# Minibinder variants against 1-acyl-sn-glycerol-3-phosphate acyltransferase

The target was 1-acyl-sn-glycerol-3-phosphate acyltransferase from the Terrabacteria group.

Target sequence: MMWLGRVLRFIGRPLVRTAFRVHDFRRENVPRWGGAVLAGNHRSYMDPVILWCIAPRHVHFMAKKELFHGLLGWALPRLWAFPVDRSGADRAALTKAAELLADGELVGIFPEGTRQDSDELGSARGGVAFVALRSNVPIVPIGIVGTGHVWPRGQRLPKLRRVTVVYGEPIAVHEFPKEGSRREQVDALTGLIMERIAACVDRAKEVHGESRRR

Starting binder: MYIFKVKVEAKPSLVEKVAEKGLLIASVKLSSGKTYYLFLRAEDGFVYSYGAAPSKEIKEEMREAIKKKLSQ

All structures and binding effects described here were computed, not measured.

## Trial 1

The binder received I to T at position 3, on strand 1, and R to D at position 41, on strand 3. The starting design had no reliable placement on the target, so its residues had no assignable partners. The pair was predicted to be harmful. No dependable pose emerged to show whether the lost hydrophobic surface or the reversed charge mattered.

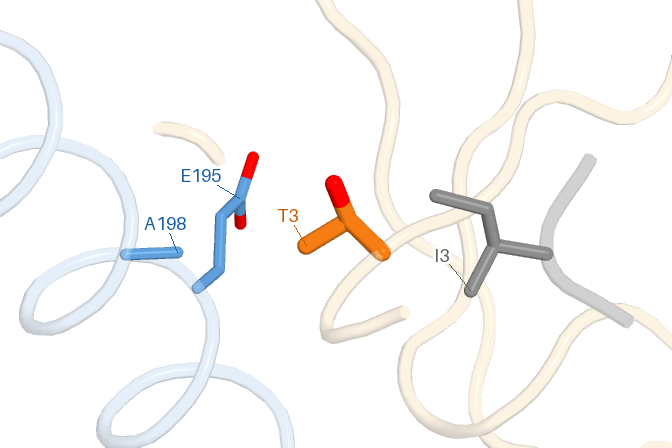
I to T at position 3 near target E195 and A198, with the old binder laid onto the new pose (old side chain gray, new orange, target residues blue). In every panel, a dashed line is a polar contact in that particular model; the text goes by what most predictions agree on, which may be fewer bonds.

## Trial 2

Next came I to N at position 3 and, on strand 3, Y to G at position 36 and Y to W at position 37. The result was a predicted loss against the start. Placement stayed uncertain, but glycine and asparagine both suit strands poorly and may have weakened the sheet.

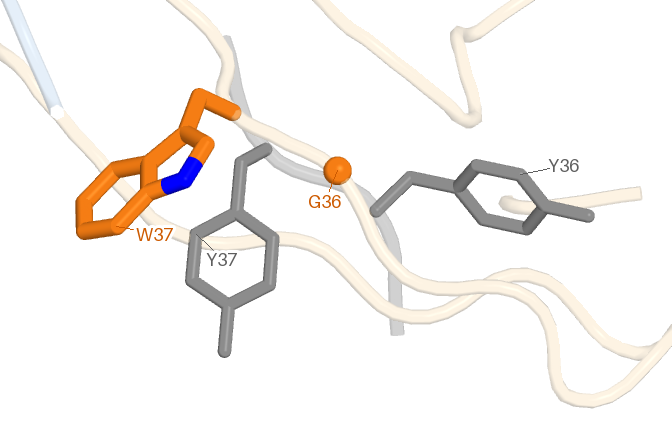
Y to W at position 37 and Y to G at position 36, with the old binder overlaid on the new pose and no target residue close enough to draw.

## Trial 3

I to M at position 3 was paired with S to Q at position 27, on strand 2. Together they were predicted to be deleterious. Methionine kept position 3 hydrophobic while giving up strand-friendly branching, but there were no trustworthy contacts to explain the result.

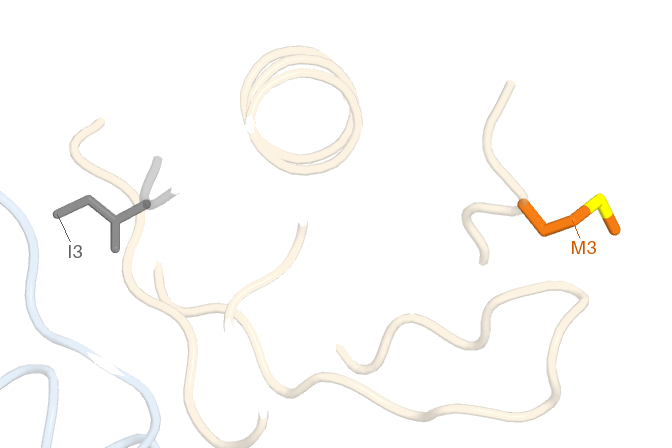
I to M at position 3, with the old binder overlaid on the new pose and no target residue within drawing range.

## Trial 4

Two binder tyrosines were exchanged: Y to V at position 2, on strand 1, and Y to K at position 50, on strand 4. A predicted loss followed. Removing aromatic surface may have cost packing, although the binding mode remained unresolved.

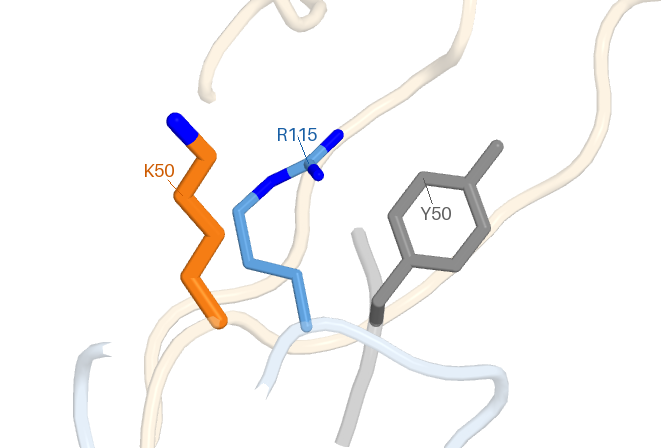
Y to K at position 50 near target R115, with the old binder overlaid on the new pose.

## Trial 5

This trial combined K to S at position 7, on strand 1, S to K at position 27, and M to V at position 62, in helix 2. The set was predicted to be harmful. Without a credible pose, moving a positive charge could not be weighed against introducing valine, a poor helix former.

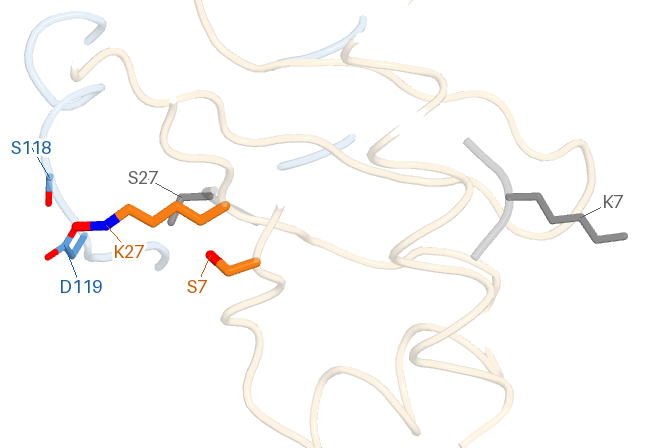
S to K at position 27 and K to S at position 7 near target S118 and D119, with the old binder overlaid on the new pose.

## Trial 6

Hydrophobic bulk was redistributed across strands 1 to 3 by F to L at position 4, A to L at position 26 and L to A at position 40. This brought a predicted loss. The interface stayed undefined, and disturbed packing within the binder was only one possible cause.

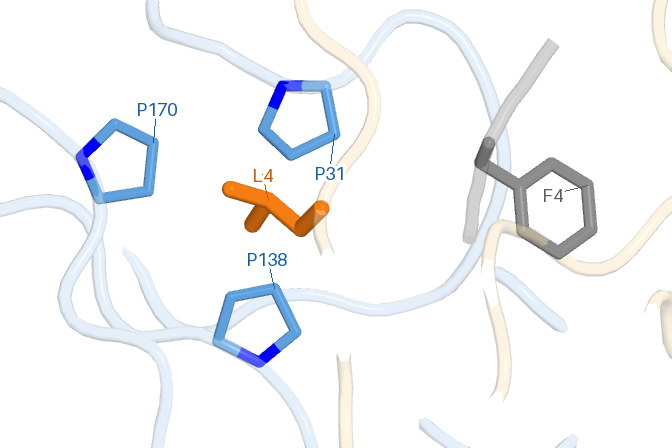
F to L at position 4 near target P31, P138 and P170, with the old binder overlaid on the new pose.

## Trial 7

Strand 3 took three replacements: K to H at position 34, Y to F at position 37 and F to W at position 39. They were predicted to be deleterious. Both aromatic positions stayed aromatic, and no secure contacts pointed to a reason.

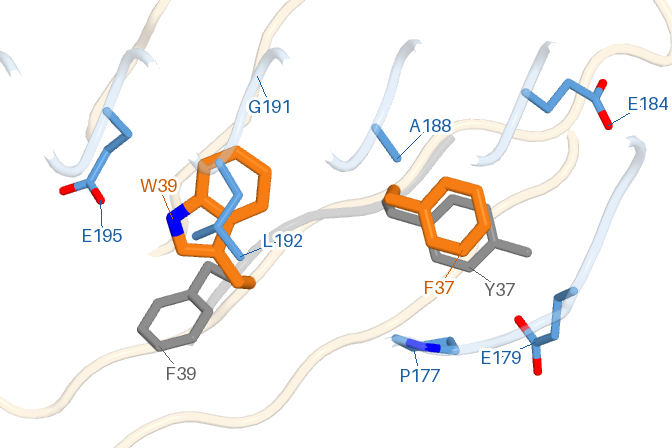
Y to F at position 37 and F to W at position 39 among target residues including E184, A188, L192 and E195, with the old binder overlaid on the new pose.

## Trial 8

Three side chains shrank, through I to A at position 3, S to A at position 27 and R to M at position 41. The outcome was a predicted loss, leaving the start as the running best. Reduced packing surface or the missing charge might have contributed, but the pose was too uncertain to tell.

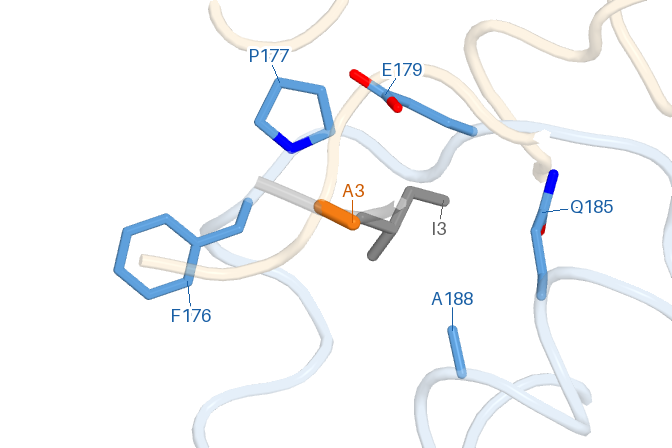
I to A at position 3 with target F176, P177, E179, Q185 and A188.

## Trial 9

I to L at position 25, on strand 2, accompanied two strand 4 replacements, Y to F at position 50 and A to F at position 52. The combination was predicted to be harmful. This more hydrophobic sheet still found no definite placement, so the cause remained open.

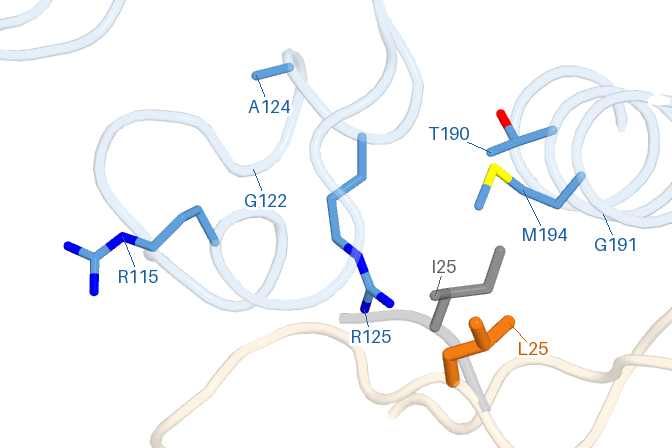
I to L at position 25 with target residues including G122, A124, T190 and M194.

## Trial 10

Two leucines were exchanged: L to M at position 14, in helix 1, and L to G at position 23, in the loop before strand 2. The result was a large predicted gain, and this variant became the running best.

The binder now had a well-defined modelled pose. Its M14 made no lasting target contact, while G23 only grazed target S123 and A124. Glycine lacks a side chain and permits unusual backbone angles, so it may have let the loop approach the target without crowding. Neither replacement was tested alone, however.

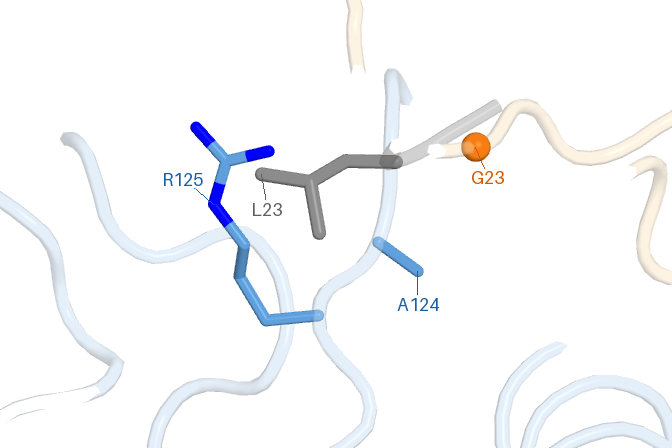
L to G at position 23 with target A124 and R125.

## Trial 11

The running best received Y to W at position 36 and A to L at position 52. Binder Y36 had rested against target E195, and A52 against target F176. The pair was predicted to be strongly deleterious. The pose became unreliable, perhaps because one or both larger side chains exceeded the available room.

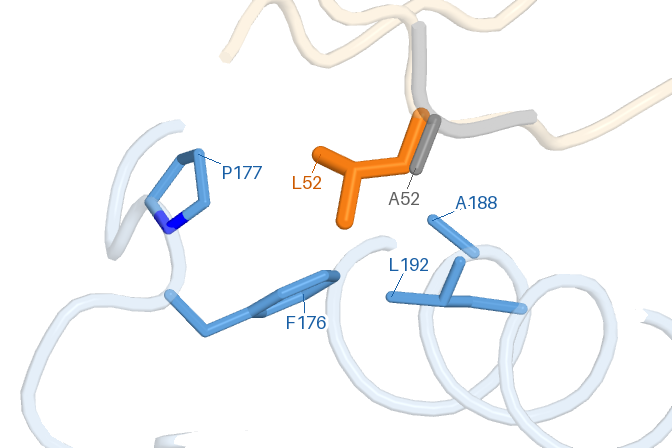
A to L at position 52 near target F176, P177, A188 and L192, with the variant laid onto the earlier pose.

## Trial 12

The replacements were M to W at position 1, G to L at position 23 and Y to M at position 37. Binder M1 had touched target P177, and G23 had brushed target S123 and A124. Binder Y37 had lain against target M194, E195 and A198, with a backbone hydrogen bond to E195.

A large predicted loss resulted, and the defined pose disappeared. Renewed crowding by L23 would fit trial 10, though the bulkier terminus or the missing ring could also have been responsible.

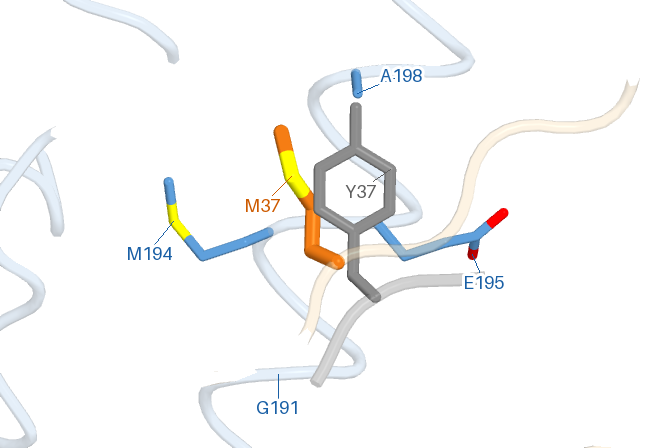
Y to M at position 37 with target G191, M194, E195 and A198.

## Trial 13

This variant carried I to A at position 25, Y to F at position 37 and R to S at position 41. Binder I25 had nestled against target A124 and M194, and Y37 against the target helix around E195. Binder R41 had formed a salt bridge with target D187 while touching the like-charged R183.

The set was predicted to be very harmful. No reliable placement survived, plausibly because hydrophobic packing, a hydroxyl and a charge pair were removed together.

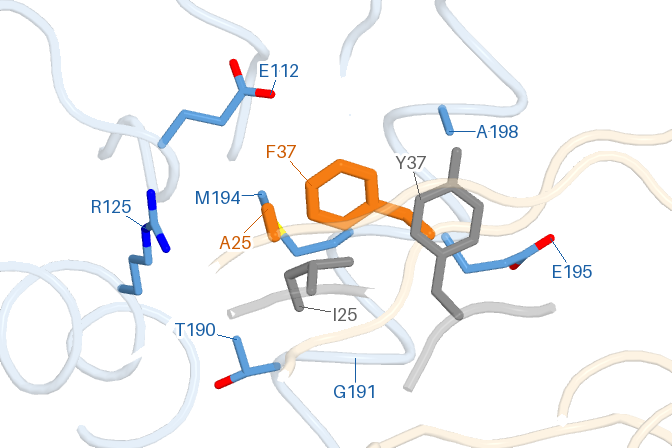
Y to F at position 37 and I to A at position 25 with target residues including R125, M194, E195 and A198.

## Trial 14

I to W at position 25 joined R to D at position 41 and A to Y at position 52. On the target, the isoleucine had contacted A124 and M194, the arginine R183 and D187, and the alanine F176. The predicted loss was large. The binder could no longer be placed with confidence; the big rings may have clashed, and the aspartate may have been repelled by target D187.

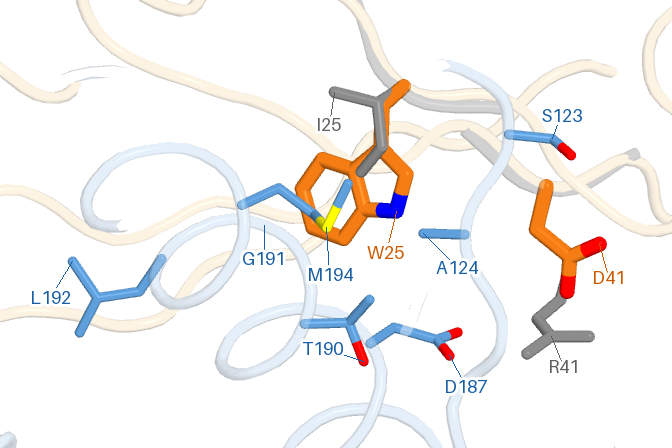
I to W at position 25 and R to D at position 41 near target residues including A124, D187 and M194, with the variant laid onto the earlier pose.

## Trial 15

K to R at position 21, in helix 1, came with I to M at position 25. Binder K21 had lacked a steady target partner, whereas I25 had met target A124 and M194. These replacements were predicted to be strongly deleterious.

Binder R21 hydrogen-bonded to target S123, and M25 kept both packing partners and made a backbone-to-backbone hydrogen bond with target G122. Binder M1 and K5 gained contacts with target L192 and E184, respectively, but Y37 lost its backbone hydrogen bond to target E195. That loss or methionine's flexibility may have mattered, although the contacts did not account for so large an effect.

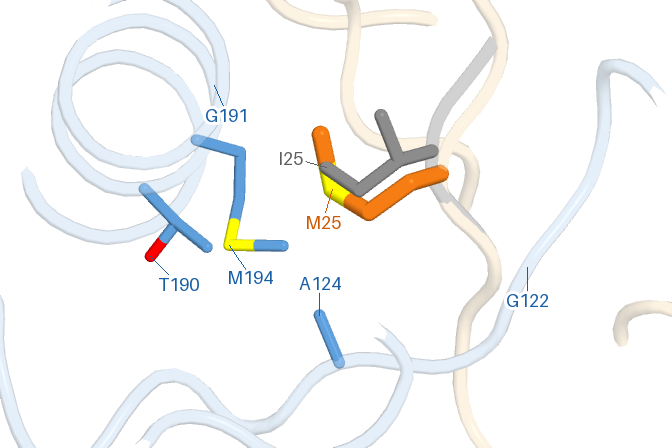
I to M at position 25 with target G122, A124, T190, G191 and M194.

## Trial 16

The replacements were F to V at position 4, M to L at position 14 and A to V at position 52. Binder F4 and M14 had made no persistent target contact, while A52 had touched target F176. The combination was predicted to be beneficial and became the running best.

Binder V52 reached target A188 and L192 as well as F176. V4 still had no steady target partner, and L14 lightly touched target L121. Elsewhere, binder M1 gained packing with target F176, I3 a backbone hydrogen bond to target E179, and K5 packing with target E184. Valine at position 52 may have filled a hydrophobic recess too small for leucine or an aromatic ring, though its contribution was not isolated.

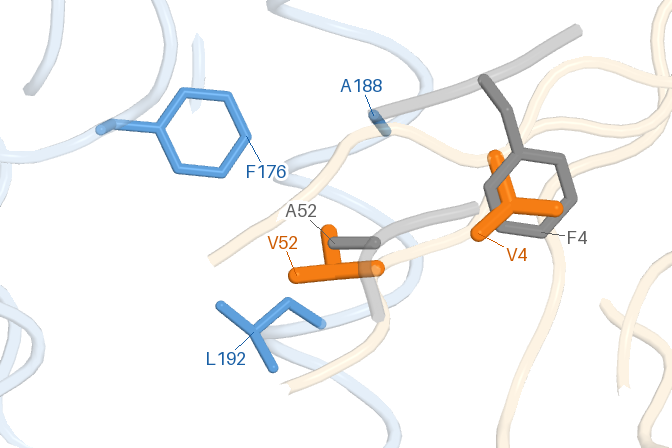
A to V at position 52 and F to V at position 4 with target F176, A188 and L192.

## What the predictions favored

Trial 16 gave the best design overall: MYIVKVKVEAKPSLVEKVAEKGGLIASVKLSSGKTYYLFLRAEDGFVYSYGVAPSKEIKEEMREAIKKKLSQ

It represented a large predicted gain over the start and retained F to V at position 4, L to G at position 23 and A to V at position 52. Position 14 had returned to leucine, so methionine there was dispensable.

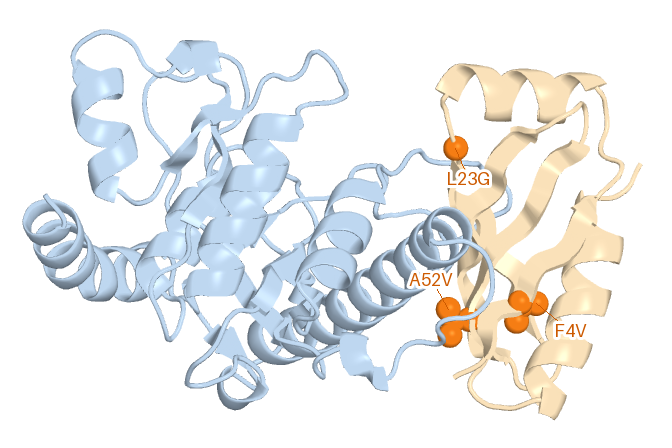
The final complex, with the target pale blue, the binder pale orange and side chains differing from the start as orange spheres.

The predictions favored a sheet presenting closely fitted hydrophobic side chains to a target helix and nearby loops. Binder M1, I3 and V52 gathered around target F176, while L24 met target L121 and I25 spanned target A124 and M194, pairing its backbone with G122. The binder's aromatic Y37, F39 and Y50 lay along the target helix between E184 and A198. Complementary charges completed the modelled interface, with binder K5, R41 and E43 forming salt bridges to target E184, D187 and R183, respectively.

The favored pattern included glycine at position 23, isoleucine at 3 and 25, tyrosine at 37, a positive charge at 41 and a small branched hydrophobic residue at 52. The predictions argued against leucine at 23, side chains larger than valine at 52, and replacing I25, Y37 or R41. Because every trial changed several residues, each of these preferences remained an inference.